Interviewer: The target is a polyketide synthase dehydratase domain-containing protein from Lentisphaerota: MKMNECVSIIGEELRSRIAGLRQTGEGEYSCTMDFDPAFRGFEGHFEGNPIVPGVCLIETARVAAETILGKSLETLIVTNCRFRRPVMASEQAAVKIRLQKLEETRWKVKADIRVGNDICAQLQLKAAEL

The starting nanobody, numbered sequentially along its chain, is: DVQLVESGGGLVQAGGSLRVSCAASGRPLGDYAVGWFRQAPGKEREFVAAIYWIAGTTYYADSVKGRFTISRDSAKNTVYLQMNSLKPEDTAVYYCAAVRNPRPGYYDRAGIYNYWGQGTQVTVSS

Folding the sequences together gives this model.
Amino acid sequence: MKMNECVSIIGEELRSRIAGLRQTGEGEYSCTMDFDPAFRGFEGHFEGNPIVPGVCLIETARVAAETILGKSLETLIVTNCRFRRPVMASEQAAVKIRLQKLEETRWKVKADIRVGNDICAQLQLKAAEL
Amino acid sequence: DVQLVESGGGLVQAGGSLRVSCAASGRPLGDYAVGWFRQAPGKEREFVAAIYWIAGTTYYADSVKGRFTISRDSAKNTVYLQMNSLKPEDTAVYYCAAVRNPRPGYYDRAGIYNYWGQGTQVTVSS
């Protein structure tokens, strides 16, 4: 299925906000992510300076991998997920992605998310091509 | 933001080959997909091929699969369409187009592309 019926509303908003995507090494890529205070992932939200939910950071990794590969991906499992510091909605996140092909249609995605020099999240997931 | 200029069109005999180029300027293309579309007189613009820049993933219309190859050269910020085994039905103006952060699976829809070149004529004589 190549149509938008498998794509979440959160995923579409994140996709639109990826910027500066470039390759930094073999299977390694970087980009930035600007979260919008009106971002729908914050609708159950904290007032003032909202914290970006961990689910949005995990979805960022999947969406960045889709953008890199030009392929639809579905997350199969999330592993090694560590949140070291909140990312605030007002902050720009630096995202580093490492992609490793596991099988014909399966990928391991590692993501390191930083704000400035602060490590905010370290994520690993397995995804399947749709 | 992104300017696209096609070149390399011309007249070629059926069975022949031709390569058209799309030079991009303005912004790095890392988060872009680039597509080739074509339009014959009196017909709607149709999808030919697309490439997702950073990983180089390619897609082709069924009518050109096996005959056409899309590629890119990162150093020259240029996309190529190598057209082999050309047929009179391939006669058209070929347009290069680009879109930032496209949804996967939508590469063949002209309406998603925000930047377009002026086109280059390819004529295949019988």

All structures and binding outcomes here are computed rather than measured.

Determine whether the nanobody with Tyr52Ser and Arg103Ile retains, exceeds, or falls short of the starting design's binding.

Designer: It falls far short in the prediction. Originally, Tyr52 in CDR2 rests against target Gly70, and Arg103 in CDR3 forms a salt bridge with target Glu12. The variant cannot be placed reliably, so neither change can be singled out. The starting design remains the template, our best so far.

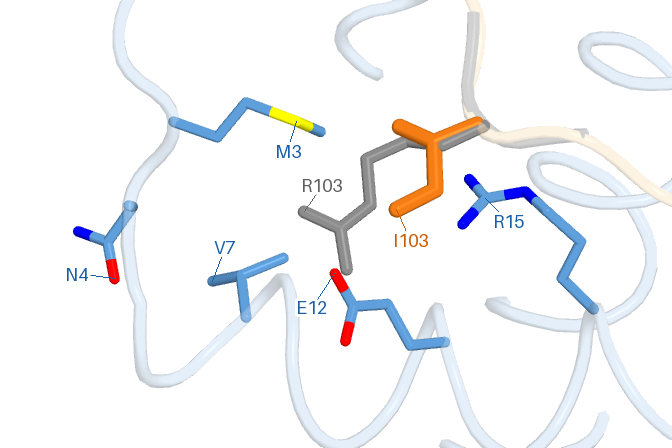
Arg103Ile is shown with the old side chain gray, the new one orange, and target residues including Glu12 and Arg15 blue. Dashes in these pictures mark polar contacts in a single prediction; only those that persist from model to model count as bonds in the text.

Interviewer: Tell me if Tyr59Leu compromises binding.

Designer: Yes, predicted binding is compromised. Tyr59 in CDR2 hydrogen-bonds to the backbone of target Gly70. Leucine is shorter, lacks the hydroxyl and makes no lasting contact, which probably explains the loss.

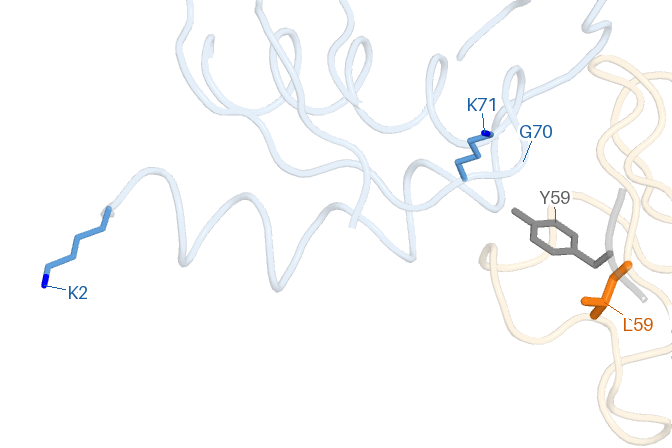
Tyr59Leu is shown with target Gly70 and Lys71.

Interviewer: True or false: Arg103Ser strengthens binding.

Designer: False; predicted binding is essentially unchanged. Serine gives up the salt bridge and only grazes target Glu12 and Arg15. The charge pair apparently adds little, perhaps because water competes for both partners. The template keeps arginine.

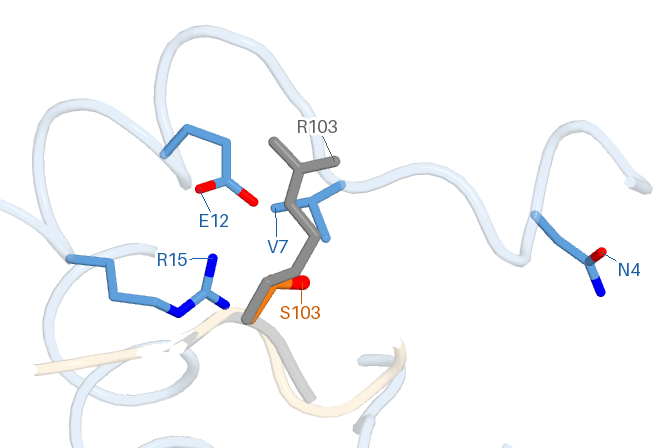
Arg103Ser is shown with target Glu12 and Arg15.

Interviewer: Is Gly30Gln worth pursuing?

Designer: Yes, it is predicted to bind better and becomes the template. This CDR1 position brushes target Leu21 before, and Leu21 and Arg22 after. Elsewhere, binder Ala55 gains a backbone hydrogen bond with target Ile68, while binder Ile54 and Asn101 lose some packing. The benefit may be indirect.

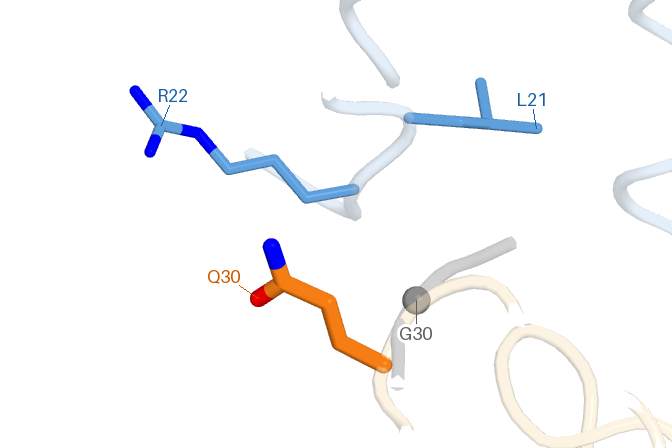
Gly30Gln is shown with target Leu21 and Arg22.

Interviewer: Real talk, is Asp31Ala with Asn101Leu bad news?

Designer: Yes, predicted binding suffers. In CDR1, alanine loses most of Asp31's contact with target Leu21. In CDR3, leucine lies against target Ile18, Leu21 and Thr67, but Asn101's hydrogen bonds to the backbone of target Arg15 and Ile18 disappear. Greasy contact may not repay those bonds, though either change could be responsible.

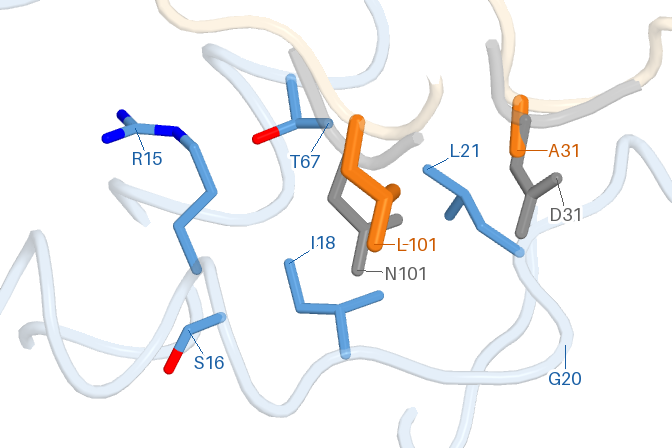
Asn101Leu and Asp31Ala are shown with target Arg15, Ile18, Leu21 and Thr67.

Interviewer: How does Tyr52Leu stack up against the template?

Designer: Far behind it, as modelled. Tyrosine's packing against target Gly70 gives way to faint contacts along Thr67 to Gly70. Binder Ala55 and Thr57 also lose their hydrogen bonds to the target backbone, suggesting that position 52 helps seat CDR2.

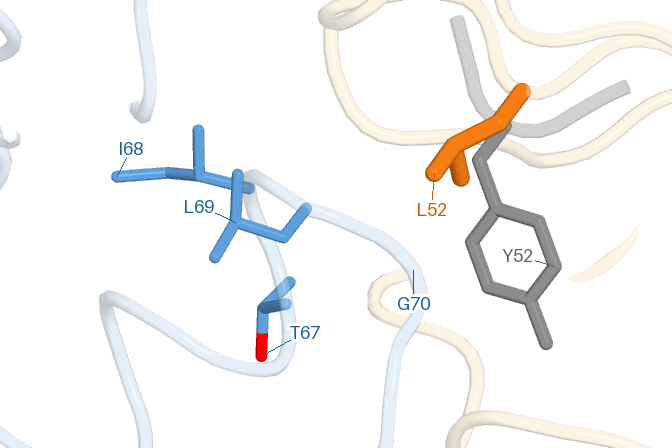
Tyr52Leu is shown with target Thr67 through Gly70.

Interviewer: Does Pro102Arg with Arg103Tyr retain, exceed, or fall short of the template's binding?

Designer: It is predicted to fall far short. Arg102 only skims target Arg15. Tyr103 trades the salt bridge with target Glu12 for contacts with Glu66 and Ser72, including a hydrogen bond to the latter. These contacts don't explain so large a drop. Losing proline's rigidity might unsettle CDR3, but this step doesn't isolate that.

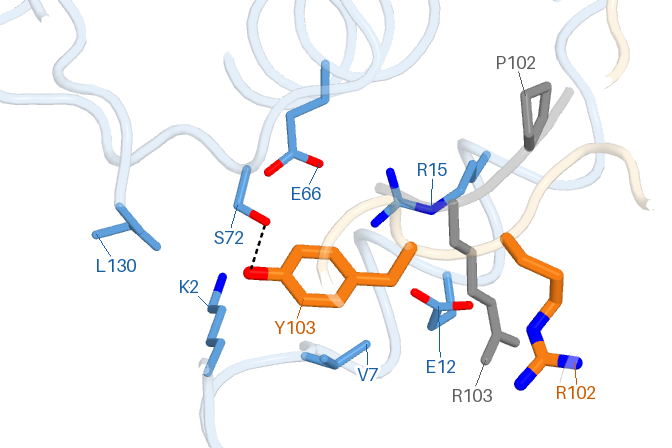
Arg103Tyr and Pro102Arg are shown with target Glu12, Arg15, Glu66 and Ser72.

Interviewer: Tell me if Tyr59Gly compromises binding.

Designer: Yes, severely, in the prediction. The hydrogen bond to target Gly70 vanishes, as with leucine. Removing the whole side chain may also loosen the binder's backbone there.

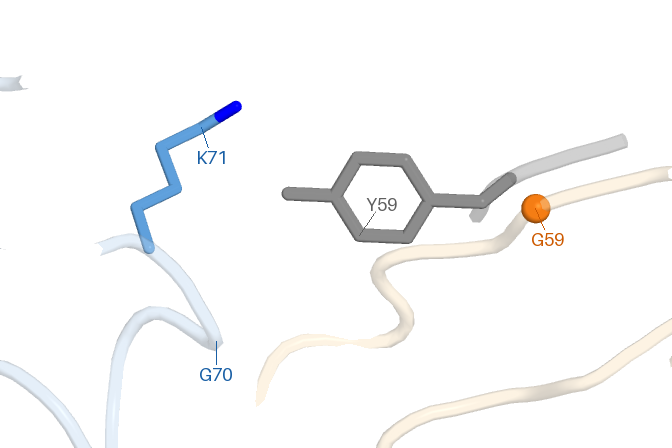
Tyr59Gly is shown with target Gly70 and Lys71.

Interviewer: True or false: Asp31Leu strengthens binding.

Designer: False; computed binding gets weaker. Leucine keeps aspartate's contact with target Leu21 and adds Ile18 and Ala19. However, hydrogen bonds from binder Ala55 to target Ile68 and binder Asn101 to target Ile18 are lost. The extra packing seems to shift the binder away from those backbone partners.

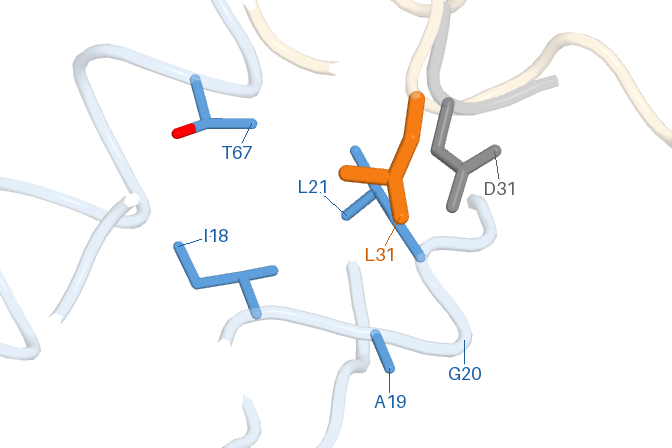
Asp31Leu is shown with target Ile18, Ala19 and Leu21.

Interviewer: Is Gly105Ile worth pursuing?

Designer: No, it is expected to bind worse. Either residue at this CDR3 position hardly reaches target Ser72, so local contacts offer no explanation. Binder Ala55 again loses its bond with target Ile68, which may contribute.

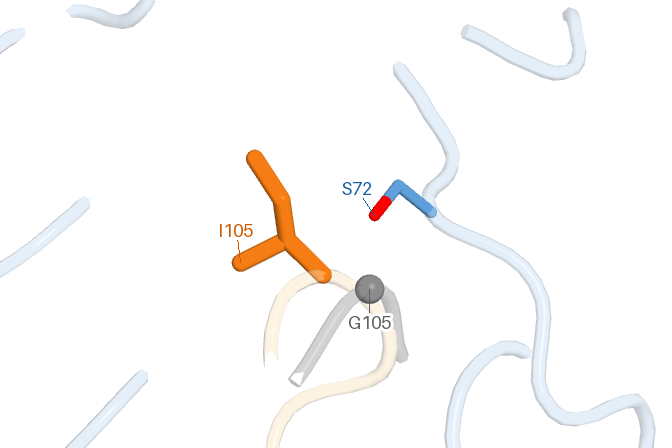
Gly105Ile is shown with target Ser72.

Interviewer: Is Gln30Gly with Ala33Val bad news?

Designer: Yes, predicted binding suffers badly. Position 30 stays at the fringe of target Leu21, and neither alanine nor valine at 33 holds a target contact. Binder Ala55 loses the bond that appeared with Gln30. The reversal probably surrenders that earlier gain, and valine may crowd CDR1, but their shares are uncertain.

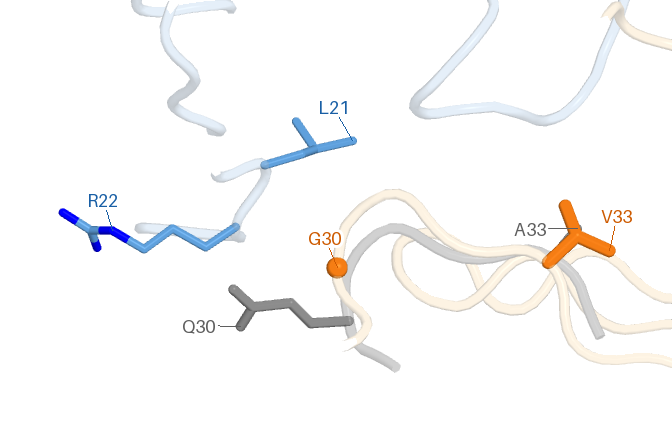
Gln30Gly and Ala33Val are shown with target Leu21 and Arg22.

Interviewer: How does Ile54Val stack up?

Designer: Roughly level in predicted binding. Both CDR2 side chains nestle against target Leu21, Tyr29 and Ile68, so this hydrophobic patch seems to tolerate one less carbon. The template keeps isoleucine.

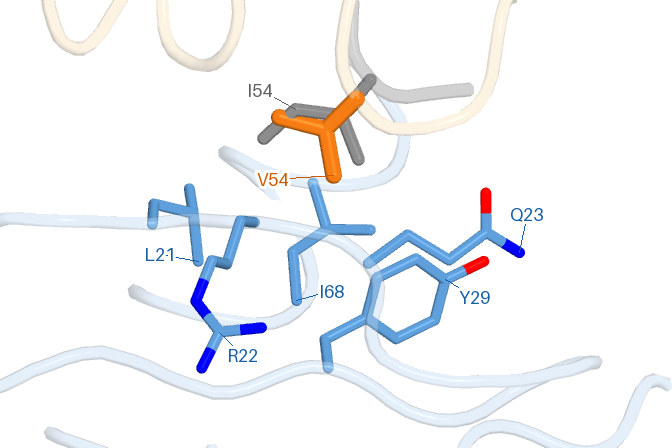
Ile54Val is shown with target Leu21, Tyr29 and Ile68.

Interviewer: Determine whether Tyr52Asp with Ala55Leu retains, exceeds, or falls short of the template's binding.

Designer: It falls far short, as computed, with no dependable bound arrangement. In the template, Tyr52 and Ala55 sit against target Ile68 to Gly70. A charge beside backbone carbonyls or extra bulk could each disturb that fit, but both are conjecture.

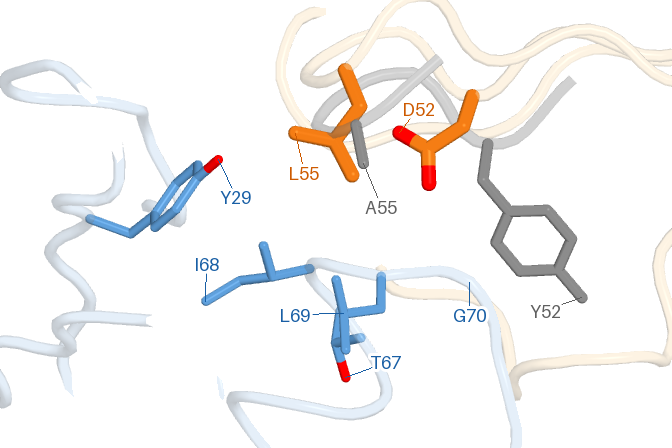
Ala55Leu and Tyr52Asp are shown with target Tyr29 and Thr67 through Gly70.

Interviewer: Tell me if Tyr52Asn with Arg103Asn compromises binding.

Designer: No, predicted binding is intact, though no better, so the template stays. Asn52 preserves the packing against target Gly70 and hydrogen-bonds to the backbone of Thr67. Asn103 replaces the salt bridge to target Glu12 with a hydrogen bond. These may offset the loss of binder Ala55's backbone bond. In this pairing, position 52 needs no ring.

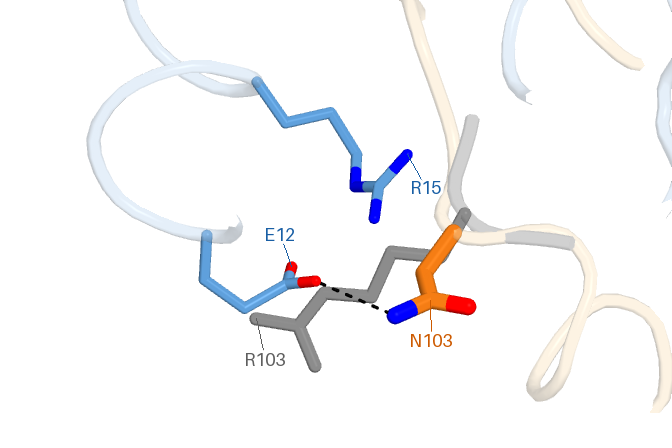
Arg103Asn is shown with target Glu12 and Arg15.

Interviewer: True or false: Thr57Leu with Arg103Lys strengthens binding.

Designer: False; predicted binding gets much weaker, and no trustworthy complex emerges. Thr57 in CDR2 hydrogen-bonds to the backbone of target Leu69, which leucine's side chain cannot do. Lysine keeps the charge that paired with target Glu12, and position 103 tolerates serine, so Thr57Leu is the likelier cause, though it isn't isolated.

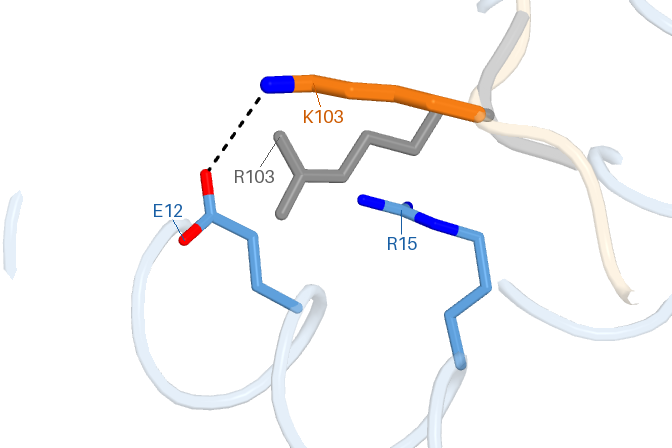
Arg103Lys is shown with target Glu12 and Arg15.

Interviewer: Is Ile54Leu worth pursuing?

Designer: Yes, it is predicted to bind better and joins the template. Leucine keeps the contacts with target Leu21, Tyr29 and Ile68 and adds Arg22. It branches farther from the backbone than isoleucine or valine, which may fit this patch better.

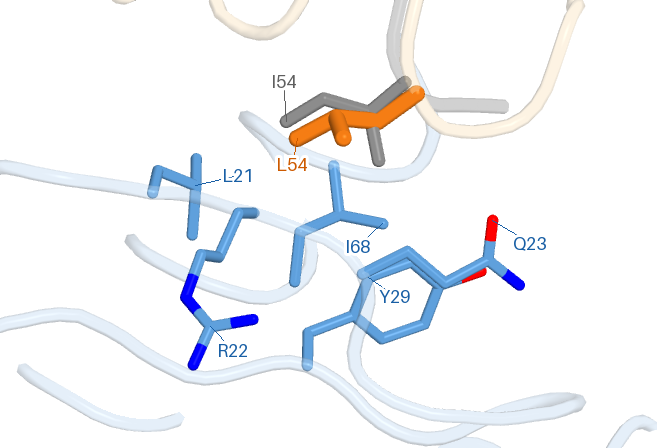
Ile54Leu is shown with target Leu21, Arg22, Tyr29 and Ile68.

Interviewer: Real talk, is Gln30Asp with Gly105Asp bad news?

Designer: No, good news: predicted binding rises, and both changes are kept. The contacts don't show why. Gln30 leans on target Arg22 in this template, whereas Asp30 only grazes it. Position 105 still just skims target Ser72, and binder Arg103 loses packing against target Glu12. Longer-range attraction to target Arg22 or Lys71 is possible, but neither aspartate can be credited alone.

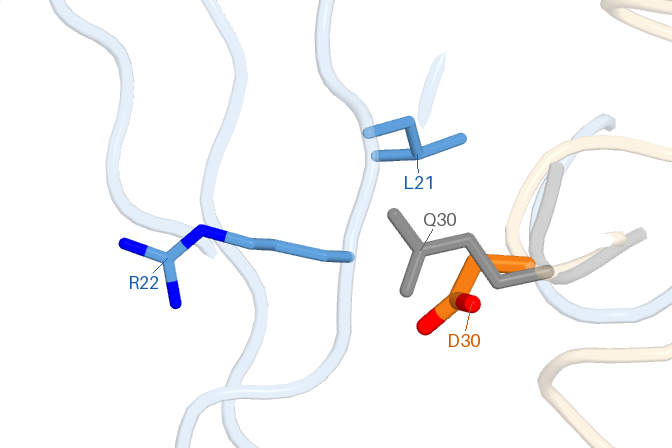
Gln30Asp is shown with target Leu21 and Arg22.

Interviewer: Which design is best overall?

Designer: The one carrying Gly30Asp, Ile54Leu and Gly105Asp, with a confidently modelled interface and far better predicted binding than the start: DVQLVESGGGLVQAGGSLRVSCAASGRPLDDYAVGWFRQAPGKEREFVAAIYWLAGTTYYADSVKGRFTISRDSAKNTVYLQMNSLKPEDTAVYYCAAVRNPRPDYYDRAGIYNYWGQGTQVTVSS

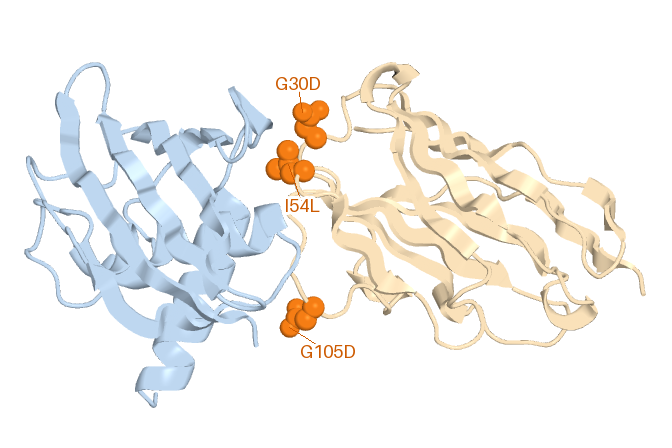
The final complex shows the target pale blue, the binder pale orange, and side chains that differ from the start as orange spheres.

Interviewer: What does this target want from a binder?

Designer: The predictions favor hydrogen bonds to its exposed backbone. Binder Ala55, Thr57 and Tyr59 engage target Ile68 to Gly70, while binder Arg100 and Asn101 engage the stretch at target Arg15 and Ile18. Around these, they favor leucine at binder 54 on the hydrophobic patch, aspartate over leucine at 31, and a residue at 52 that stays against target Gly70. Binder Pro104 also supplies packing, though no step varies it.

At the edges, aspartates at binder 30 and 105 are favored together, and the salt bridge from 103 looks dispensable. The changes to avoid are those that trade hydrogen bonds to the target backbone for hydrophobic bulk, even when they add contact.